The binder covers a surface of strands, loops and the start of a helix on an N-acetyltransferase domain-containing protein from Acidobacteriaceae. All structures and binding outcomes here are computer predictions, not measurements.

Target: MMNNDPSQKLMGRFKIEREGQISYLAYEIDGHKSISLLHTKVAPALRSRGIATELAQMAFEYAKENHLKVEIICPFVYHFLNKHPEYKPLVRTSSAYNPAASTNSR

Starting binder: SDFDYDELGEEGFKMLLRMIKIMLPRFLRRPKEDAEIIKDYLESLKEMIKKTKDPKRKKELEKAFKENEKAYREYERRQQ

Structure prediction before any mutation:
């Protein structure tokens, strides 16, 4: 079950509940201008099912809908962005990710 | 799909090291109401280090985590 309202503020988690197990992507919203994607945790029993990808997609869609710039702190989110370059314009150029880095279609 | 941290590639691994070395102390200076998420994050870093197979990467991660131990101790004190 996703226990989040897209309008949730400050500190929060995007959540996915499956088979009684909760997986999440923790975030922080700073002053209605940016969202920092901090940490992704997938329930161990549910790994390799694309849940981390779903959480990252939820986060980027939320940022797009709410006009938030994204700061990437979570290494999985960096990996996700490389595979989903359509979200690169949302990411701060001064964050840990540099969108000028090579983008290869696979 | 979940990914194996050993498969990050060189750029991804540099970002992870930078996160630990430069950004982790800033992350740990957050208010105490964030403590549960920060605790989960630190536990995940420890698991990642344990699961890292490349001995050079494992050593670099351990070194970076240890170098931030002072910032972690200060964070814990502020939570009390």

The binder's first helix lies against the target's Ile73, Pro75 and Tyr78, and its second crosses the strands bearing Tyr24 and His39. Each candidate mutates the reference, the best binder so far, and is compared with it.

## Candidate 1

Q: The binder's loop residue Asp54 has no steady target contact. Is Asp54Ser predicted to hurt binding?

A: No, predicted binding is essentially unchanged. Serine makes no steady contact either, and the reference stays.

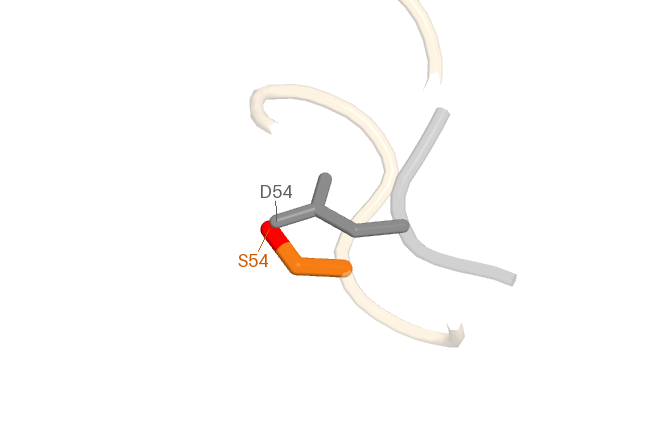
Asp54Ser has no target residue near enough to draw; close-ups show old side chains in gray, new ones in orange and target residues in blue. Each close-up shows one of several predicted models, with close polar atoms joined by dashes; the text counts only contacts that most of the models share.

## Candidate 2

Q: Glu11, in the binder's first helix, makes no lasting contact. Does Glu11Asp improve modelled binding?

A: No, it stays about the same, and the mutation is not kept. The shorter acid also finds no partner. Binder Ser44 loses its hydrogen bond to target His39, apparently at little cost.

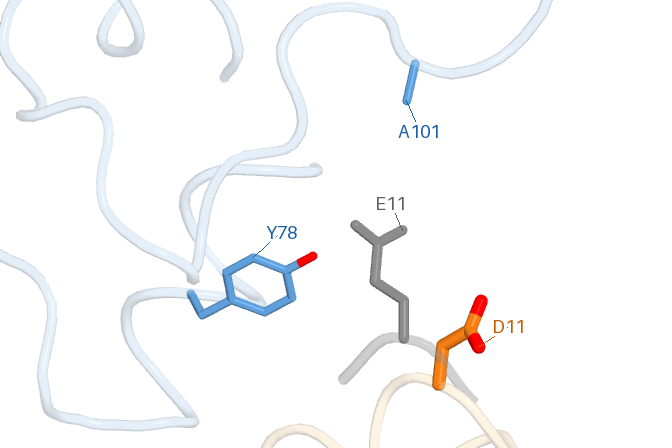
Glu11Asp, with target Tyr78 and Ala101.

## Candidate 3

Q: Binder Met19, in the first helix, rests on target Ile73, while Lys50, in the second, has no steady partner. Does Met19Ile + Lys50Glu gain or lose predicted affinity?

A: It gains predicted affinity and becomes the reference. The pose shifts, and Ile19 meets target Pro75, while Glu50 stays free. A compact, branched side chain may suit this nonpolar patch, but neither mutation is tested alone.

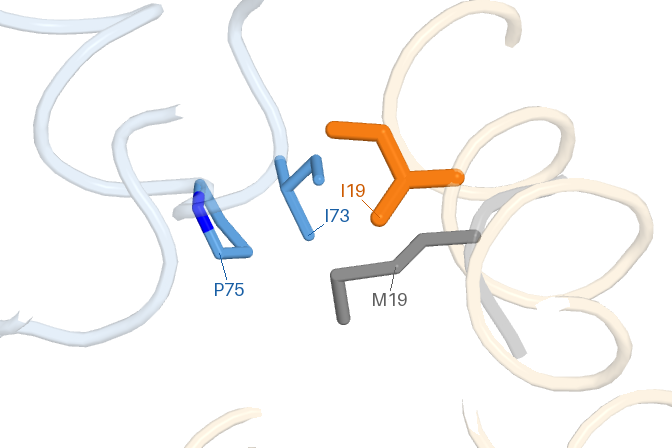
Met19Ile, with target Ile73 and Pro75.

## Candidate 4

Q: Binder Phe27 leans on target Leu38, and Ser44 grazes target His39 and Thr40. Assume Phe27Tyr + Ser44Asp is introduced. Is binding predicted to drop?

A: Yes, it is predicted to drop, and both are discarded. No reliable pose emerges. Burying a new hydroxyl or charge could be costly, but that is conjecture.

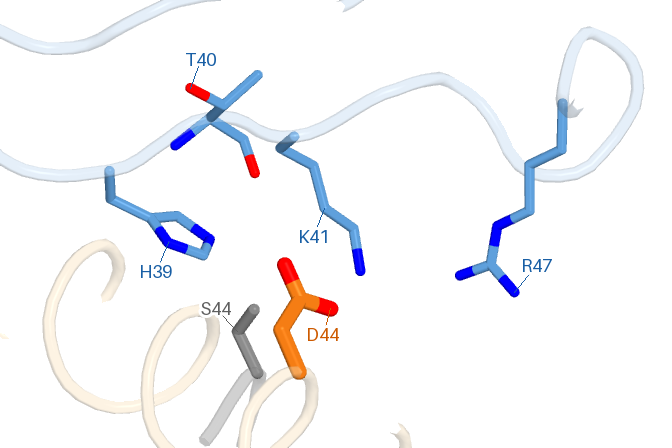
Ser44Asp, with target His39, Thr40, Lys41 and Arg47.

## Candidate 5

Q: Binder Asp2 hydrogen-bonds to the backbone of target Ser48. Binder Glu11 brushes target Tyr78, Met15 lies on Tyr78 and Tyr97, and Met48 covers Pro75. Does Asp2Gln + Glu11Trp + Met15Tyr + Met48Pro reduce computed affinity?

A: Yes, it reduces computed affinity, so the reference stands. The pose is uncertain. Proline may disrupt the binder's second helix, or the new rings may crowd the interface.

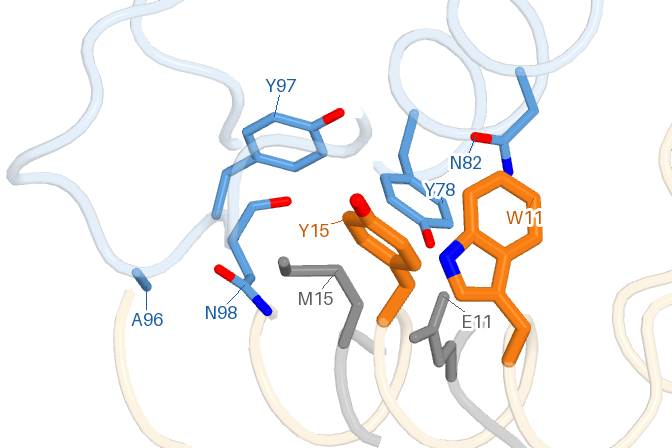
Met15Tyr + Glu11Trp laid onto the earlier pose, with target Tyr78, Asn82, Ala96, Tyr97 and Asn98.

## Candidate 6

Q: Lys66, in the binder's third helix, has no steady target contact. Evaluate Lys66Arg: is the predicted binding better, worse or equivalent?

A: Equivalent in the prediction, and not adopted. Arginine keeps the charge and likewise stays off the target.

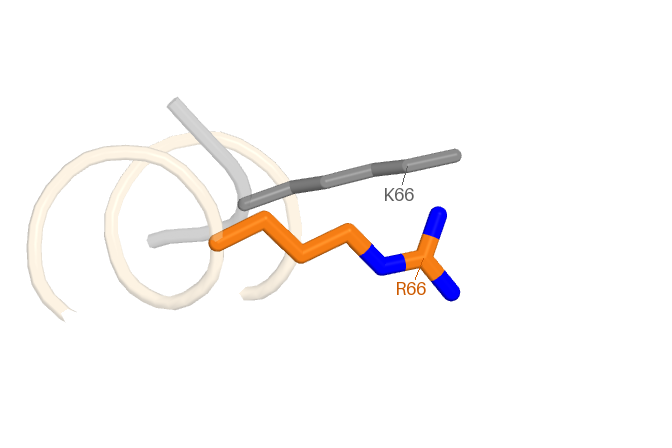
Lys66Arg, with no target residue near enough to draw.

## Candidate 7

Q: In the binder's second helix, Asp40 hydrogen-bonds to target Tyr24. Binder Tyr41 sits against target His39 and Ile73 and hydrogen-bonds to the Ile73 backbone. Is Asp40Leu + Tyr41Met expected to hurt binding?

A: Yes, predicted binding suffers badly, and the pair is rejected. The binder cannot be placed with confidence. Neither new side chain can replace those hydrogen bonds, a plausible cause, though the blame cannot be divided.

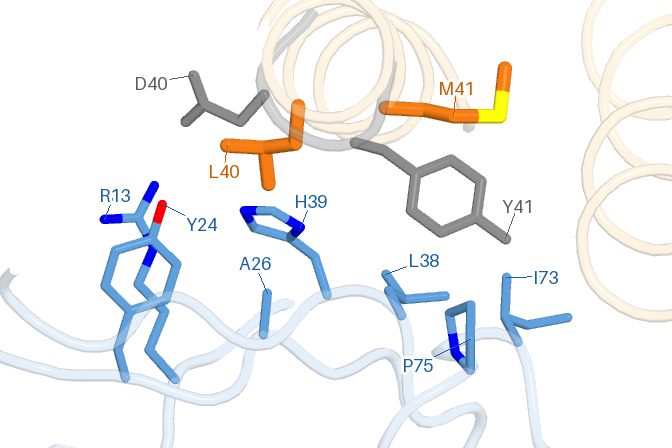
Asp40Leu + Tyr41Met, with target Tyr24, Leu38, His39, Ile73 and Pro75.

## Candidate 8

Q: Binder Asp2 holds target Ser48, Ile19 touches Pro75, Arg30 forms a salt bridge with Glu28, and Tyr41 spans His39 and Ile73. Does Asp2Glu + Ile19Phe + Arg30Ser + Tyr41Leu improve modelled binding?

A: No, it is modelled to bind worse and is set aside. With no dependable pose, the cause is open: the set removes a salt bridge and the tyrosine hydroxyl while adding bulk at binder position 19.

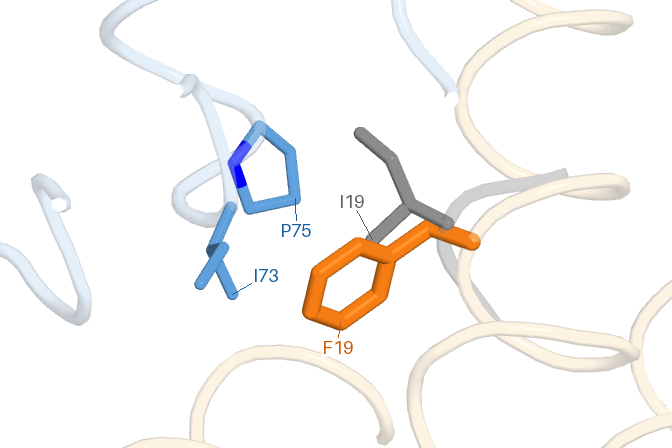
Ile19Phe laid onto the earlier pose, with target Ile73 and Pro75.

## Candidate 9

Q: Phe3, in the binder's opening loop, lies against target Phe76 and His79. Met23, in its first helix, meets target Ile73 and Ala96. Does Phe3Tyr + Met23Ala lose or gain predicted affinity?

A: It gains predicted affinity and is carried forward. Tyr3 has no steady contact, and Ala23 only skims target Ile73. However, binder Tyr5 now hydrogen-bonds to the target's Phe76 backbone, Ile19 reaches Tyr78, and Ile22 reaches Ile73. Trimming the methionine may let its neighbours settle closer, although either mutation could be responsible.

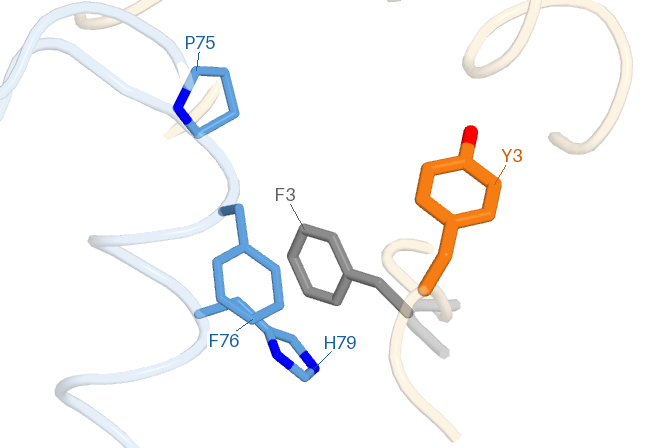
Phe3Tyr, with target Pro75, Phe76 and His79.

## Candidate 10

Q: Binder Arg26 forms salt bridges with target Glu28 and Glu71 and a hydrogen bond with Ser36. Binder Tyr41 rests on target His39. With Arg26His + Tyr41Leu, is binding predicted to drop?

A: Yes, it is predicted to drop sharply, with no trustworthy pose, and the reference holds. Histidine, shorter and mostly neutral, is probably a poor partner for the glutamates, but losing the tyrosine may matter too.

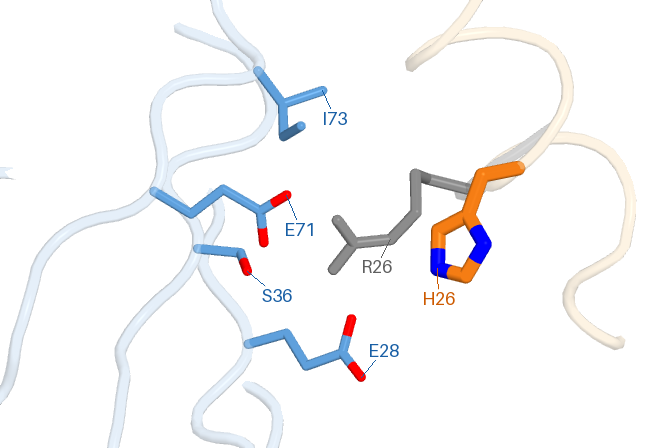
Arg26His laid onto the earlier pose, with target Glu28, Ser36, Glu71 and Ile73.

## Candidate 11

Q: Binder Asp2 hydrogen-bonds to the backbone of target Ser48, in a loop. Does Asp2Glu alone reduce computed affinity?

A: No, it raises computed affinity and joins the reference. Glu2 lies against target Gly50, Ala52 and Phe76, hydrogen-bonding to Thr53 and the Ala52 backbone. Binder Ile22 also reaches target Ala96. The extra methylene seems to bring new partners within range. This mutation was also in candidate 8, so a losing set can contain a useful change.

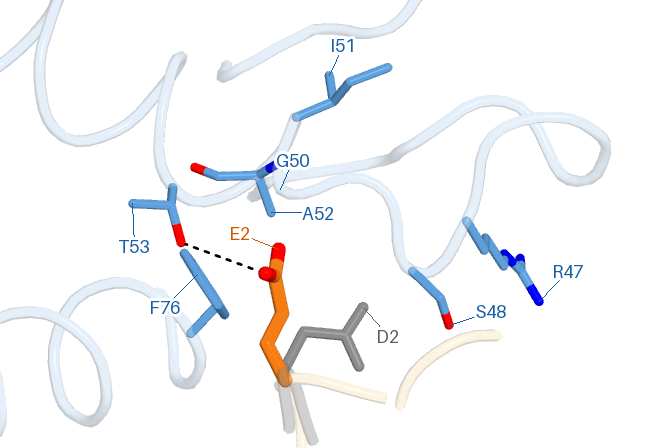
Asp2Glu, with target Ser48, Gly50, Ala52, Thr53 and Phe76.

## Candidate 12

Q: Binder Asp34, in the second helix, grazes target Arg13, while Glu76, in the third, has no steady contact. Evaluate Asp34Ser + Glu76Leu: better, worse or equivalent in the model?

A: A better predicted binder, and the new reference. Ser34 merely brushes target Met11, and Leu76 stays clear. Elsewhere, binder Arg18 gains a hydrogen bond to the target's Ala96 backbone, and binder Glu33 settles on Met11. The benefit looks indirect and cannot be assigned to either mutation.

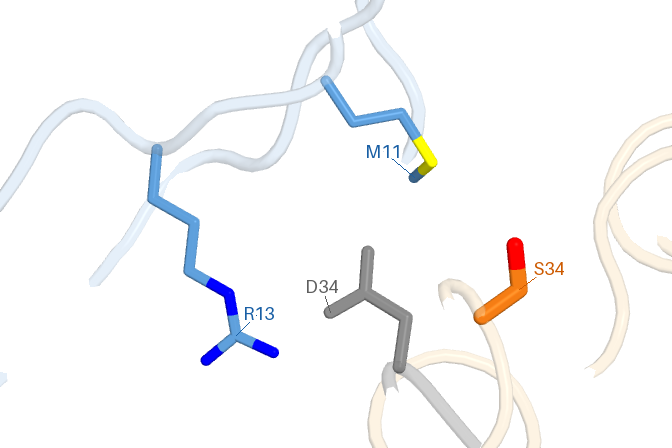
Asp34Ser, with target Met11 and Arg13.

## Candidate 13

Q: Binder Tyr41 now sits against target His39 and Pro75. Is Tyr41Lys predicted to hurt binding?

A: Yes, it hurts predicted binding, so tyrosine stays. Lysine keeps the contact with His39 but not Pro75, and binder Arg18 lets go of target Ala96. A broad ring probably fills this space better than a flexible chain, consistent with the losing sets that put methionine or leucine here.

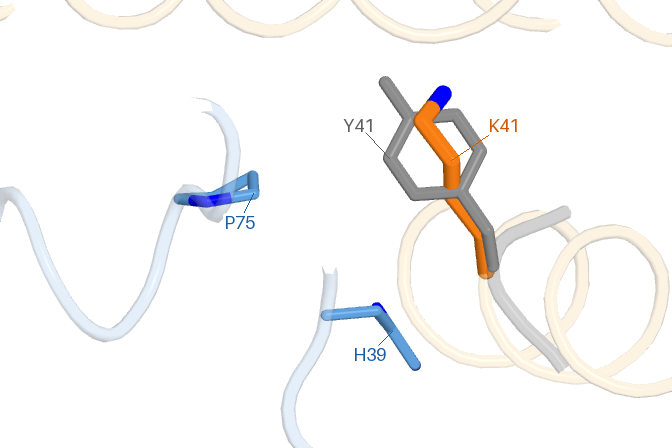
Tyr41Lys, with target His39 and Pro75.

## Candidate 14

Q: Binder Leu24 (first helix), Ile38 (second), Lys63 and Asn68 (third) all lack steady target contacts. Does Leu24Arg + Ile38Met + Lys63Glu + Asn68Ile gain or lose predicted affinity?

A: It gains predicted affinity, and all four are kept. None of the new residues engages the target. Binder Glu2 gives up its bond to target Ala52 and meets Ser48, Tyr3 reaches His79, and Ile19 trades Pro75 for Ile72. Binder Lys51 also no longer sits near the like-charged target Arg47. The helices may have adjusted, but the contacts do not single out a cause.

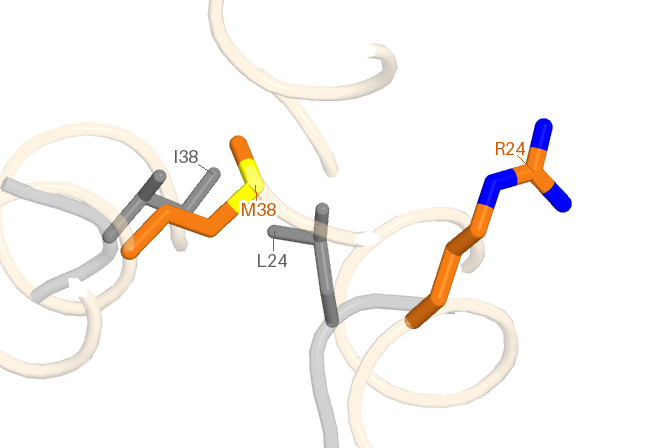
Leu24Arg + Ile38Met, with no target residue near enough to draw.

## Candidate 15

Q: Binder Ile19 nestles against target Ile72, Ile73 and Tyr78. If Ile19Leu is introduced, is binding predicted to drop?

A: Yes, it is predicted to drop, and isoleucine remains. Leucine keeps Ile72 and Tyr78 but swaps Ile73 for Ala96. Binder Leu16, Ile20 and Ile37 lose target Tyr78, Pro75 and Leu38, respectively. Since the two side chains are isomers, shape probably matters: isoleucine branches nearer the backbone.

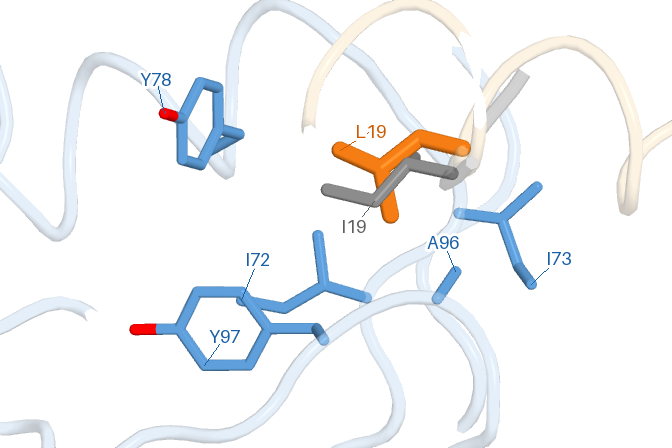
Ile19Leu, with target Ile72, Ile73, Tyr78, Ala96 and Tyr97.

## Candidate 16

Q: Binder Asp40 hydrogen-bonds to target Tyr24 and His39 and forms a salt bridge with target Lys41, which binder Glu43 just brushes. Does Asp40Arg + Glu43Ile reduce computed affinity?

A: Yes, computed affinity falls greatly, and neither is kept. The pose shifts, Arg40 lies against target His39 and Lys41 without the hydrogen bonds, and Ile43 finds no partner. Binder Glu2, Tyr3 and Ile22 also lose contacts. Turning attraction to Lys41 into repulsion is the likeliest cause, though it is not tested separately.

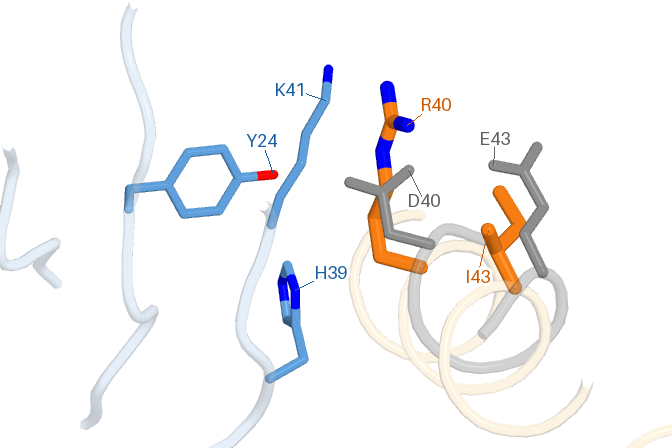
Asp40Arg + Glu43Ile, with target Tyr24, His39 and Lys41.

## Candidate 17

Q: Binder Phe27 lightly touches target Leu38. Arg30, in the following loop, lies on target Lys9 and Met11 and pairs with Glu28. Evaluate Phe27Arg + Arg30Trp: is the predicted binding better, worse or equivalent?

A: A far worse predicted binder, so the reference is unchanged. Arg27 has no steady partner, and Trp30 only grazes Met11. Binder Ile20, Arg26 and Ile37 also lose packing. The missing salt bridge may contribute, as may a charge replacing the nonpolar Phe27.

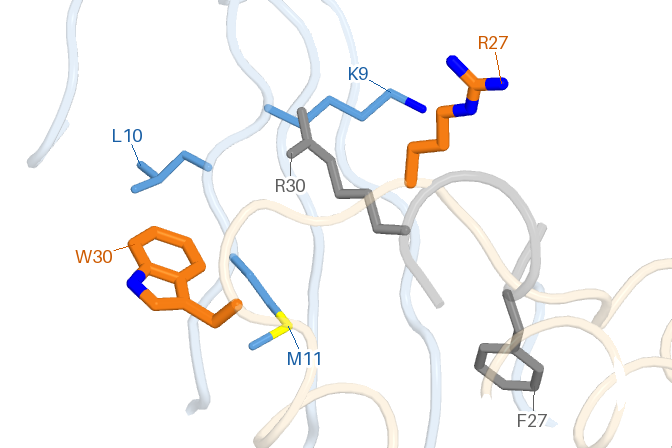
Arg30Trp + Phe27Arg, with the old binder laid onto the new pose and target Lys9, Leu10 and Met11.

## Candidate 18

Q: In the binder's first helix, Ala23 skims target Ile73, and Arg29 sits near the like-charged target Lys9. Is Ala23Trp + Arg29Tyr expected to hurt binding?

A: Yes, predicted binding is much weaker, and the pair is dropped. Trp23 presses on target Ile73 and hydrogen-bonds to the Leu38 backbone, while Tyr29 makes no steady contact. Yet binder Glu2, Ile20 and Arg26 lose packing. The bulky ring may prop the helix away, which would fit candidate 9, though neither candidate isolates position 23.

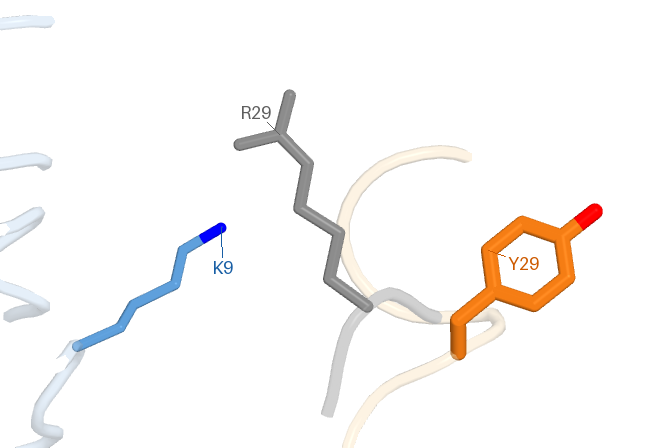
Arg29Tyr, with target Lys9.

## What the predictions favor

The best design is candidate 14, which has a confidently modelled interface and is predicted to bind far better than the start.

Final binder: SEYDYDELGEEGFKMLLRIIKIARPRFLRRPKESAEIMKDYLESLKEMIEKTKDPKRKKELEEAFKEIEKAYREYLRRQQ

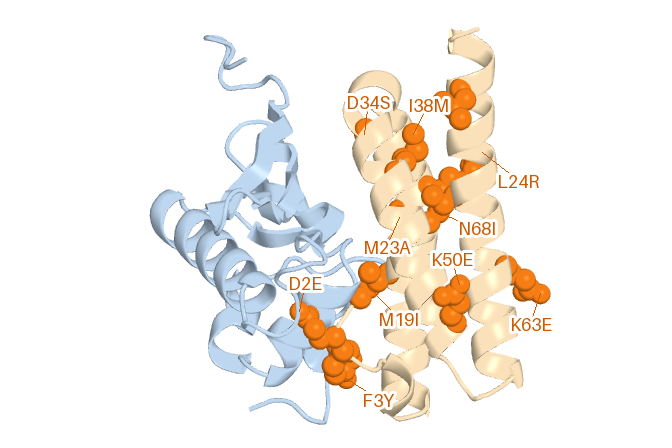
The final complex, with the target in pale blue, the binder in pale orange and side chains that differ from the start as orange spheres.

The predictions favor close nonpolar packing on the target's Ile72, Ile73, Pro75 and Tyr78, supplied by binder Met15, Leu16, Ile19, Ile20, Ile22 and Met48. Single mutations support isoleucine over leucine at binder position 19, tyrosine over lysine at 41, and glutamate over aspartate at 2, beside the target's Ser48 loop.

Around that core, the models favor complementary charges: binder Asp40 against target Lys41 and Tyr24, Arg26 against Glu71, and Arg30 against Glu28. A small residue also seems to suit binder position 23. These preferences are less certain because they come from combined mutations.

The changes to avoid, on these predictions, are removing the binder's Tyr41 ring, making position 40 positive or nonpolar, giving up Arg26 or Arg30, and adding bulk at 23. A new contact is of little use if the neighbouring residues lose theirs.